User: The site on small ribosomal subunit protein bS6m, from placental mammals, spans a helix and neighbouring strands where greasy side chains lie among charged ones. How does a nanobody cover the first kind while accommodating the second?

Target: MPRYELALILKAMQRPETAAALKRTIEALMDRGAIVRDLENLGEKALPYRMSAHNQQHNRGGYFLVDFYAPTTTVESVVEHLSRDIDVIRGNIVKHPLTQELKECEGIVPVPPEEKLYSTKKRRK

Starting nanobody: QLQLVESGGGLVQAGGSMRLSCAASRNYDIISMGWHRQAPGKQRELVAKIIVTSTTYADSVKGRFTISRDNTKNTVYLQMNSLKVEDTAVYYCAALDIGEWKTYWGQGTQVTVSS

Predicted structure:
Amino acid sequence: MPRYELALILKAMQRPETAAALKRTIEALMDRGAIVRDLENLGEKALPYRMSAHNQQHNRGGYFLVDFYAPTTTVESVVEHLSRDIDVIRGNIVKHPLTQELKECEGIVPVPPEEKLYSTKKRRK
Amino acid sequence: QLQLVESGGGLVQAGGSMRLSCAASRNYDIISMGWHRQAPGKQRELVAKIIVTSTTYADSVKGRFTISRDNTKNTVYLQMNSLKVEDTAVYYCAALDIGEWKTYWGQGTQVTVSS
Repeated sequence: MPRYELALILKAMQRPETAAALKRTIEALMDRGAIVRDLENLGEKALPYRMSAHNQQHNRGGYFLVDFYAPTTTVESVVEHLSRDIDVIRGNIVKHPLTQELKECEGIVPVPPEEKLYSTKKRRK
Repeated sequence: QLQLVESGGGLVQAGGSMRLSCAASRNYDIISMGWHRQAPGKQRELVAKIIVTSTTYADSVKGRFTISRDNTKNTVYLQMNSLKVEDTAVYYCAALDIGEWKTYWGQGTQVTVSS
């Protein structure tokens, strides 16, 4: 299974609400066949601009990274799910570098990460 | 404060089985629980962890150990099968608090595997 990284921006919330939102996200990944390897908190940060999500504007958010394996079909489904979560400002998924295990064999330069970006950004304006 | 209470350690013959338990005083801030072990003269190492419902294992125990969690009791378990002398260590329960991203540790329970 390919390895992905989800960059998740949650609403600035109290600890119980933040924990619940993270648990929902991880459960959504697992319900779609993902194996979650790691979860990292990057902290609450000012957003680069005032972001709108679910008819609310935000200027701060909690940043998290989720490291997971999943079937390729899971990624778009998870992004769609996250777009409907009222506590999620943004969810971006990128493919993790796959060539780390090749570095010792041939001296081949690692292949750059996939350029495709899967995002919860809404199309409507 | 989060408190972790371990139980279930002791002496067992090689090839035997043992189940460790760890009860947490609360659950609402805990995103991850797991087990680490430290053999004499070695650094503490991850044995198994569970993030919500996703499990991961150290290569040395994969297929022999099973981690599980009972959220209704705020308890994590480690079922250890096909035990080897190399599994002899103090086993520590760990939980990751989401608030300050702080790891809490239990007091440890000794597991001794005799040949």

Advisor: At the start, the binder's CDR2 loop lies across target Ile26, Met30 and Val36, with binder Lys49 pairing with target Asp38. CDR3 covers target Ala19, Leu22 and Phe64, while CDR1 reaches target Pro16, Lys23 and Leu39. Numbering is sequential along each chain and follows no antibody scheme. All structures and binding effects here are computed and would need experiments to confirm them. Each design is made from, and compared with, the best so far, called the baseline.

User: Give a verdict on binder serine 54 to glycine: tighter, looser or the same?

Advisor: Looser, by prediction. Ser54 rests against target Met30 and Val36 and hydrogen-bonds to the Val36 backbone. The variant has no reliable pose, but losing the hydroxyl and loosening the loop are plausible costs.

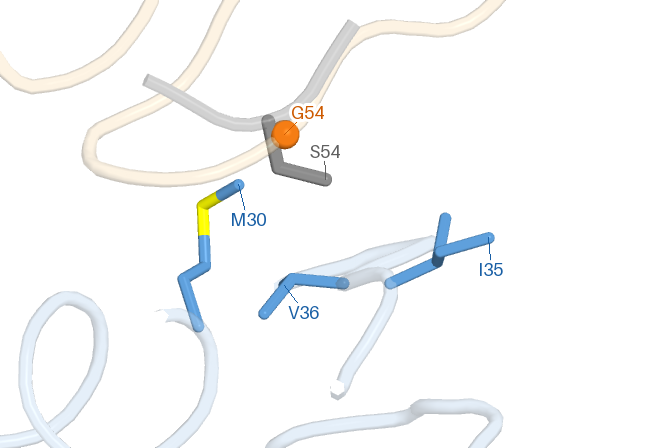
Serine 54 to glycine on the baseline pose, with the old side chain gray, the new residue orange, and target Met30, Ile35 and Val36 blue. Only one of the repeated predictions is pictured each time, with dashes for its possible hydrogen bonds; the text follows the consensus of the predictions, so the two can differ.

User: Imagine serine 54 to valine instead. How would affinity compare?

Advisor: It is expected to be lower. No dependable structure shows why, though valine puts a branched hydrocarbon beside a target backbone group that it cannot hydrogen-bond with.

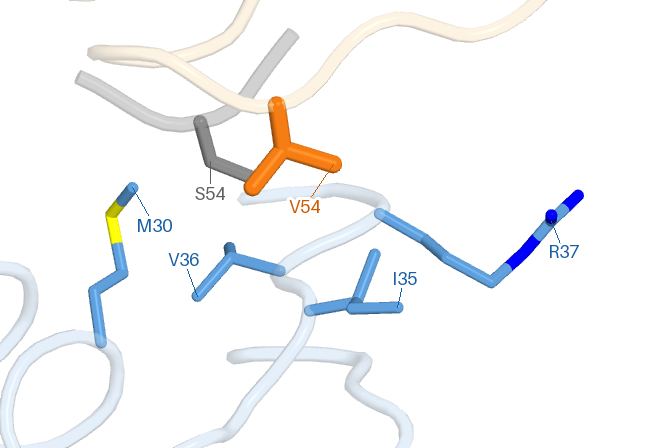
Serine 54 to valine, beside target Met30, Ile35, Val36 and Arg37.

User: Rate serine 54 to histidine with isoleucine 98 to valine: positive, negative or null?

Advisor: Negative, as modelled. Histidine is much bulkier than serine, and valine shortens a CDR3 side chain that lies on target Thr18, Ala19 and Leu22. The pose is uncertain, and either edit could be responsible.

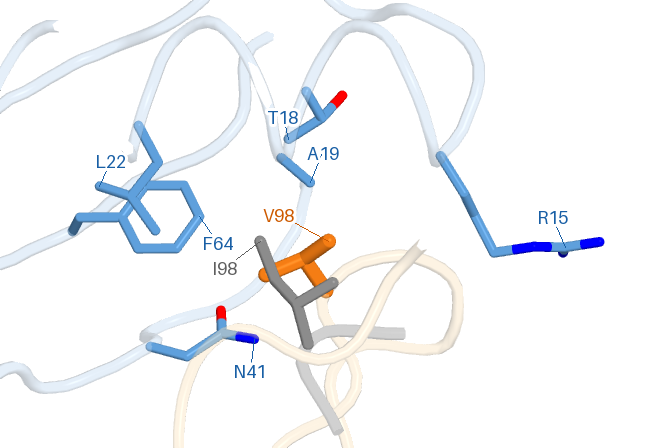
Isoleucine 98 to valine, near target Thr18, Ala19 and Leu22.

User: What is the verdict on isoleucine 98 to methionine?

Advisor: Looser binding is predicted. Methionine is also hydrophobic, but the stiffer, branched isoleucine may fit the target helix better. There is no trustworthy pose to check that against.

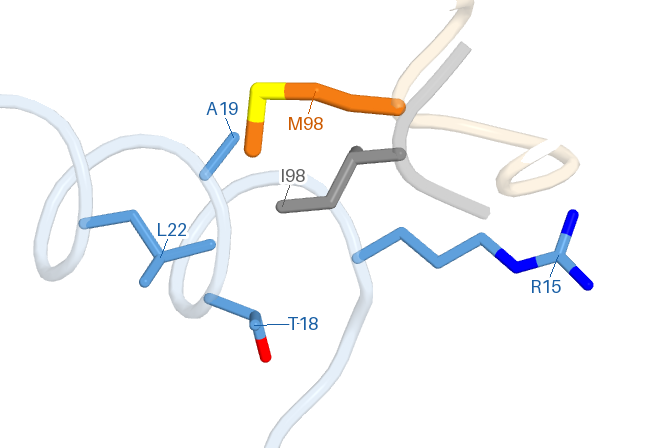
Isoleucine 98 to methionine, near target Arg15, Thr18, Ala19 and Leu22.

User: Suppose the edits are threonine 53 to arginine and threonine 55 to isoleucine. How does affinity compare?

Advisor: Predicted affinity is higher, and both edits enter the baseline. Arg53 keeps threonine's contact with target Met30 and adds a salt bridge to target Asp31, while position 55 makes no lasting contact before or after. Binder Val52 gains target Met30 but leaves Lys23; binder Tyr28 and Ser54 lose target Pro16 and Met30, respectively. The salt bridge is the likelier benefit, though this pair alone cannot establish that.

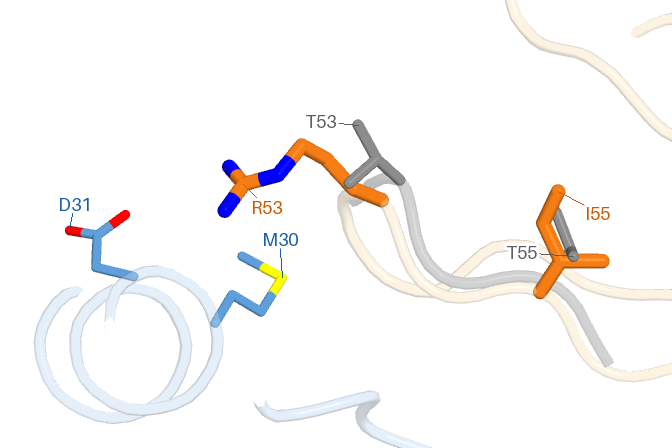
Threonine 53 to arginine and threonine 55 to isoleucine, with the old binder laid onto the new pose by target Met30 and Asp31.

User: How do arginine 53 to isoleucine and isoleucine 98 to glycine rate together?

Advisor: Strongly negative in the prediction. The binder cannot be placed with confidence, but the edits remove both the charge that pairs with target Asp31 and the side chain covering target Ala19 and Leu22.

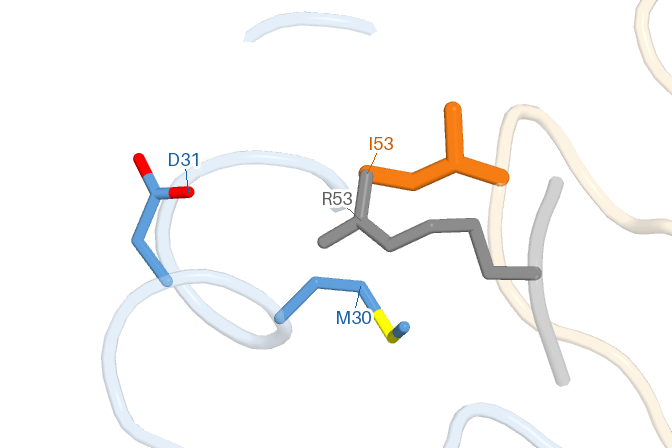
Arginine 53 to isoleucine, beside target Met30 and Asp31.

User: Valine 52 to leucine: tighter, looser or the same?

Advisor: Much tighter, as computed, so Leu52 joins the baseline. Valine touches target Ile26 and Met30; leucine keeps both and reaches Lys23 too. Its extra carbon probably fills out the fit along this helix face. Binder Ile51 also gains target Leu39, while binder Ile31 loses target Ile26.

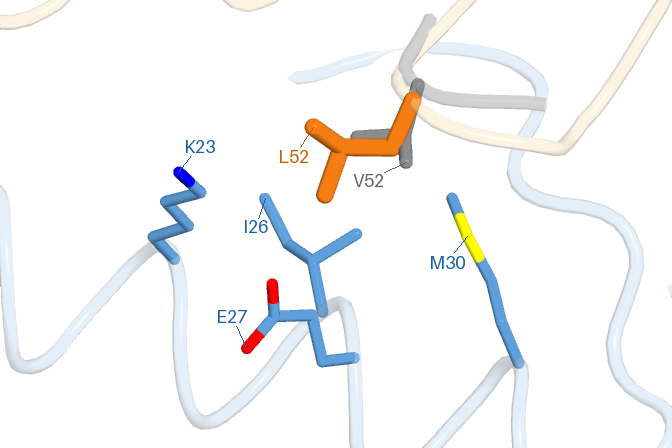
Valine 52 to leucine, against target Lys23, Ile26, Glu27 and Met30.

User: Picture the baseline with lysine 49 to threonine and serine 54 to arginine. What happens to affinity?

Advisor: It is predicted to fall sharply, and no credible pose emerges. Lys49 forms a salt bridge with target Asp38 and a hydrogen bond to the target's Arg37 backbone; threonine lacks its charge and reach. Arginine may also crowd serine's place by target Ile35 and Val36.

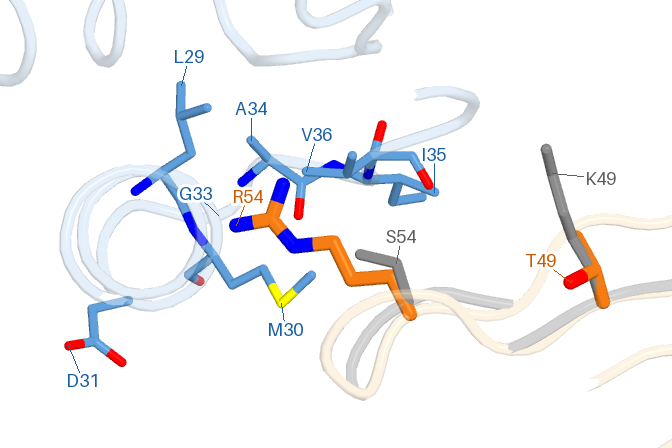
Serine 54 to arginine and lysine 49 to threonine on the baseline pose, near target Met30, Ile35 and Val36.

User: Rate isoleucine 51 to lysine with glycine 99 to glutamine.

Advisor: Strongly negative, by prediction. Ile51 sits against target Val36, Asp38 and Leu39, while Gly99 only grazes target Arg15 and Ala19. Burying lysine's charge could be costly even near an aspartate, but without a settled pose the cause remains open.

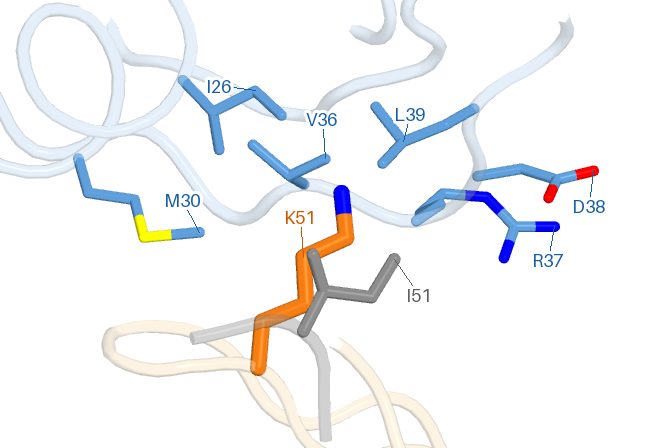
Isoleucine 51 to lysine on the baseline pose, among target Ile26, Val36, Asp38 and Leu39.

User: Your verdict on leucine 52 to tyrosine?

Advisor: Looser, as modelled. Tyrosine keeps target Ile26 and Met30 but trades Lys23 for Glu27, and binder Ile51 loses target Asp38 and Leu39. Binder Asp29 and Ile98 pick up target Lys23, apparently without compensating. The ring may be too bulky where leucine fits and valine falls short.

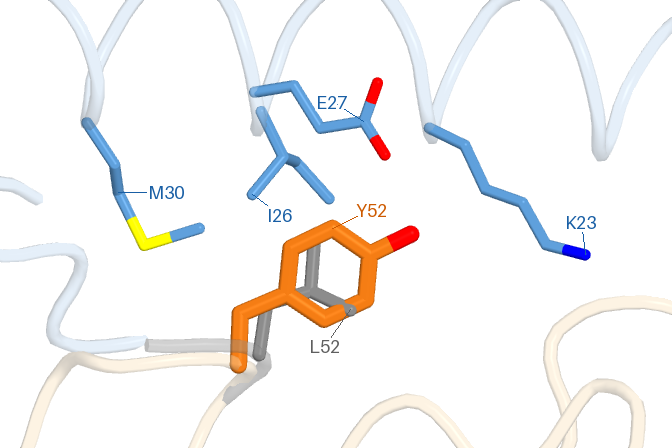
Leucine 52 to tyrosine, against target Lys23, Ile26, Glu27 and Met30.

User: How would a design with isoleucine 51 to valine and threonine 56 to glutamine compare?

Advisor: Its expected affinity is lower. Gln56 lies against target Arg37 and hydrogen-bonds to its backbone, where threonine hardly reaches. Val51, however, keeps only target Val36, giving up Asp38 and Leu39. That lost packing may outweigh the new bond.

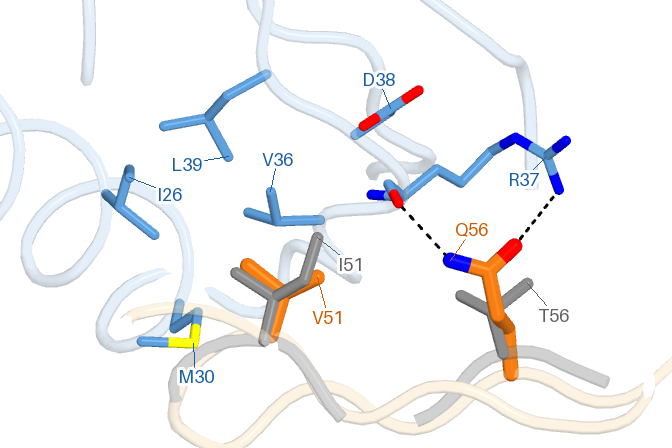
Isoleucine 51 to valine and threonine 56 to glutamine, along target Val36, Arg37, Asp38 and Leu39.

User: Is isoleucine 55 to asparagine with tryptophan 101 to tyrosine positive, negative or null?

Advisor: The prediction is strongly negative. Trp101 spreads over target Leu22, Leu39, Glu40, Asn41 and Phe64, whereas the smaller tyrosine meets only Asn41 and Leu42. Among other rearrangements, binder Lys49 loses its bond to the target backbone. Position 55 scarcely engages either way, so suspicion falls on the ring change.

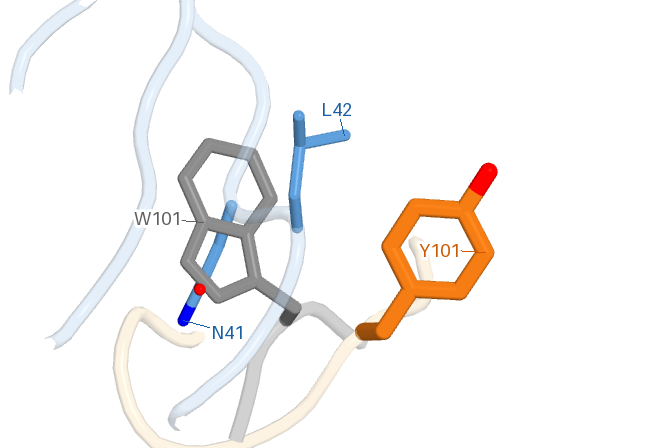
Tryptophan 101 to tyrosine, with the old binder laid onto the new pose by target Asn41 and Leu42.

User: Give a verdict on glycine 99 to isoleucine with tryptophan 101 to alanine.

Advisor: About the same predicted binding, so the baseline stays. Ala101 retains only target Asn41, but Ile99 now covers target Arg15, Thr18 and Ala19, and its backbone hydrogen-bonds to Asn41. Binder Asp97 also pairs with target Arg15. These gains plausibly offset the missing ring.

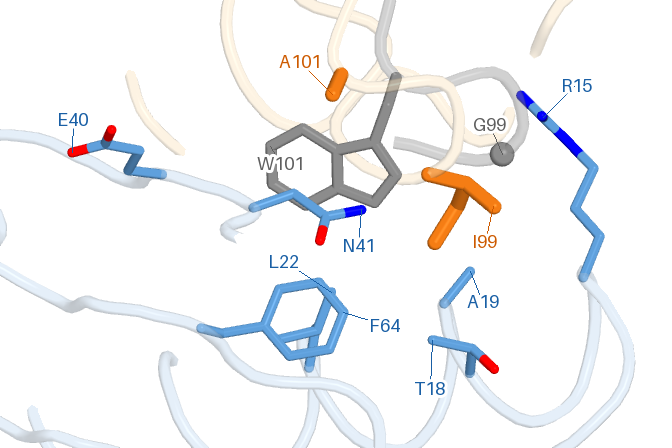
Tryptophan 101 to alanine and glycine 99 to isoleucine, near target Arg15, Ala19, Asn41 and Phe64.

User: Imagine only leucine 96 to threonine. Where does affinity land?

Advisor: Roughly unchanged, as computed, and the edit is not kept. Leu96 merely brushes target Leu39, and threonine has no persistent contact. Other contacts reshuffle around target Lys23, but position 96 itself seems peripheral.

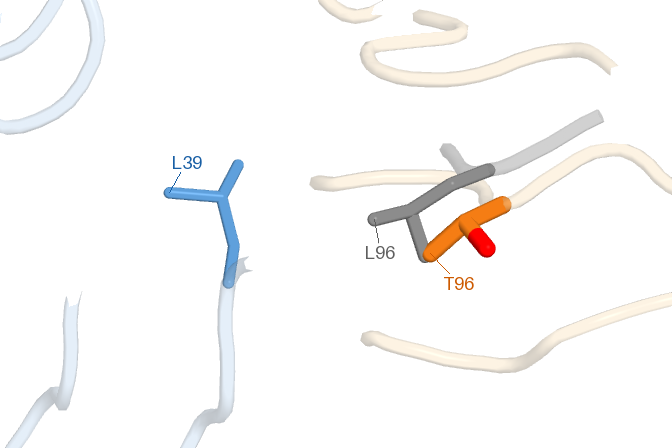
Leucine 96 to threonine, near target Leu39.

User: Rate serine 54 to arginine on its own.

Advisor: Strongly negative in the prediction, even with binder Lys49 intact. No reliable pose replaces serine's fit against target Ile35 and Val36. Taken with glycine and valine, this suggests the position needs a side chain that is both small and able to hydrogen-bond.

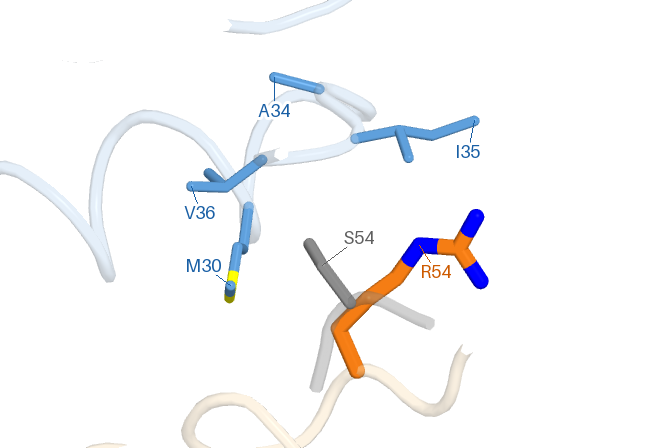
Serine 54 to arginine, beside target Met30, Ala34, Ile35 and Val36.

User: Isoleucine 51 to leucine with tryptophan 101 to tyrosine: tighter, looser or the same?

Advisor: Much looser, as modelled, and the binder shifts on the target. Leu51 trades target Leu39 for Ile26. Tyr101 keeps target Leu22, Asn41 and Phe64 and adds Thr18, but loses Leu39 and Glu40. Binder Ile31 leaves target Leu39 as well, so uncovering that hydrophobic residue may be what these two conservative edits cost together.

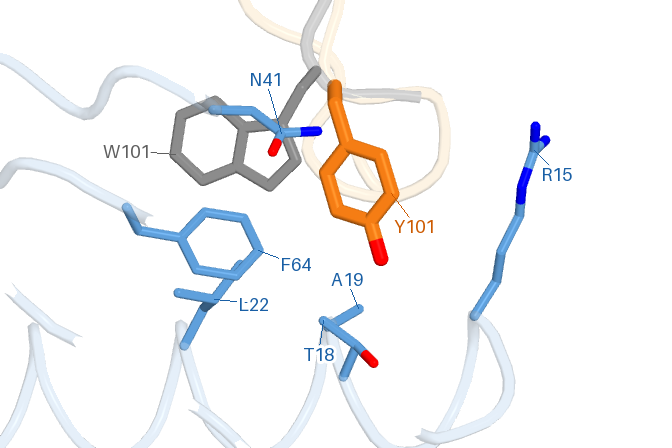
Tryptophan 101 to tyrosine, with the old binder laid onto the new pose by target Thr18, Leu22, Asn41 and Phe64.

User: Suppose the only difference is arginine 53 to threonine. How does affinity compare?

Advisor: Far lower, by prediction. Threonine loses the salt bridge to target Asp31 and only skims Met30. Binder Ile55 is still present, so this isolates arginine's value and supports its role in the earlier paired gain.

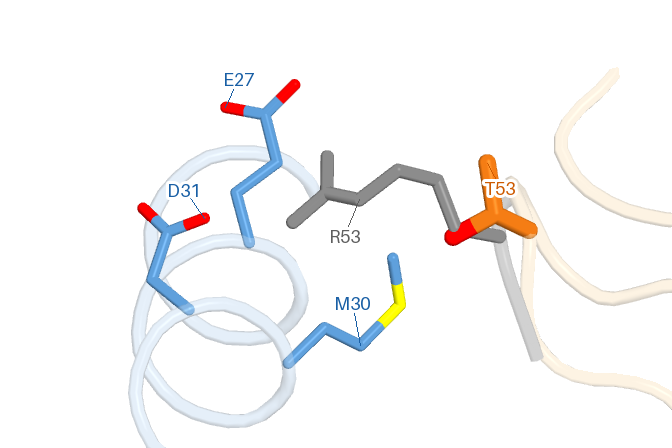
Arginine 53 to threonine, near target Glu27, Met30 and Asp31.

User: How does arginine 53 to tryptophan rate?

Advisor: Strongly negative for expected affinity. Tryptophan lies on target Glu27 and Met30 but cannot form the salt bridge with Asp31. Bulk appears to be no substitute for positive charge at this acidic end of the helix.

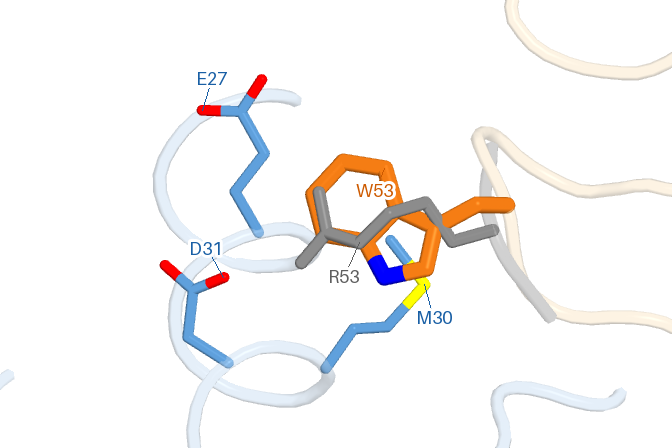
Arginine 53 to tryptophan, near target Glu27, Met30 and Asp31.

User: What is the verdict on glycine 99 to valine?

Advisor: Tighter, as predicted, and it becomes the baseline. Valine settles against target Arg15 and Ala19, which glycine hardly reaches, and binder Ile31 gains target Lys23. A branched hydrophobic side chain probably covers otherwise unused surface, consistent with isoleucine's contacts here.

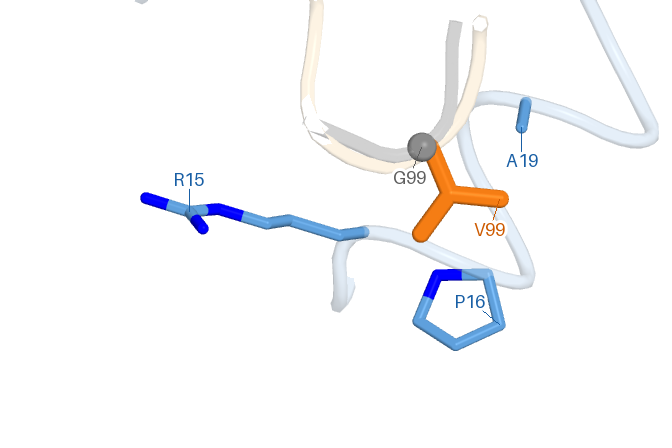
Glycine 99 to valine, beside target Arg15, Pro16 and Ala19.

User: Which design is best overall?

Advisor: The one carrying valine 52 to leucine, threonine 53 to arginine, threonine 55 to isoleucine and glycine 99 to valine. Its predicted binding is far better than the start's, and its interface is modelled with confidence.

Its sequence: QLQLVESGGGLVQAGGSMRLSCAASRNYDIISMGWHRQAPGKQRELVAKIILRSITYADSVKGRFTISRDNTKNTVYLQMNSLKVEDTAVYYCAALDIVEWKTYWGQGTQVTVSS

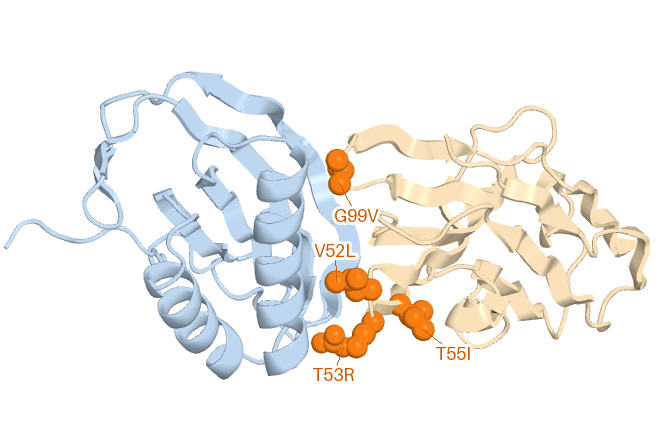
The whole final complex, with the target pale blue, the binder pale orange and side chains that differ from the start as orange spheres.

User: What does this target want from a binder?

Advisor: The predictions favor closely fitted hydrophobic side chains bordered by specific polar contacts. In CDR2, that means Ile51 on the target strand around Val36 and Leu39, and Leu52 on the target helix at Lys23, Ile26 and Met30. Beside them, binder Arg53 supplies a long, positive partner for target Asp31, and small Ser54 bonds to the target's Val36 backbone. Binder Lys49 pairs with target Asp38, though no design tests it alone.

In CDR3, they favor branched Ile98 and Val99 around target Ala19, and the broad Trp101 ring over target Leu22, Leu39 and Phe64. Tryptophan's own contribution is not isolated, and its loss is tolerated in the design with Ile99. Binder Ile31 adds packing from CDR1, while positions 55 and 96 make little contact.

They argue against replacing binder Ser54, removing the charge at 53, putting valine or tyrosine at 52, or using methionine at 98. On the weaker evidence of paired edits, they also disfavor changing Ile51 or placing tyrosine at 101.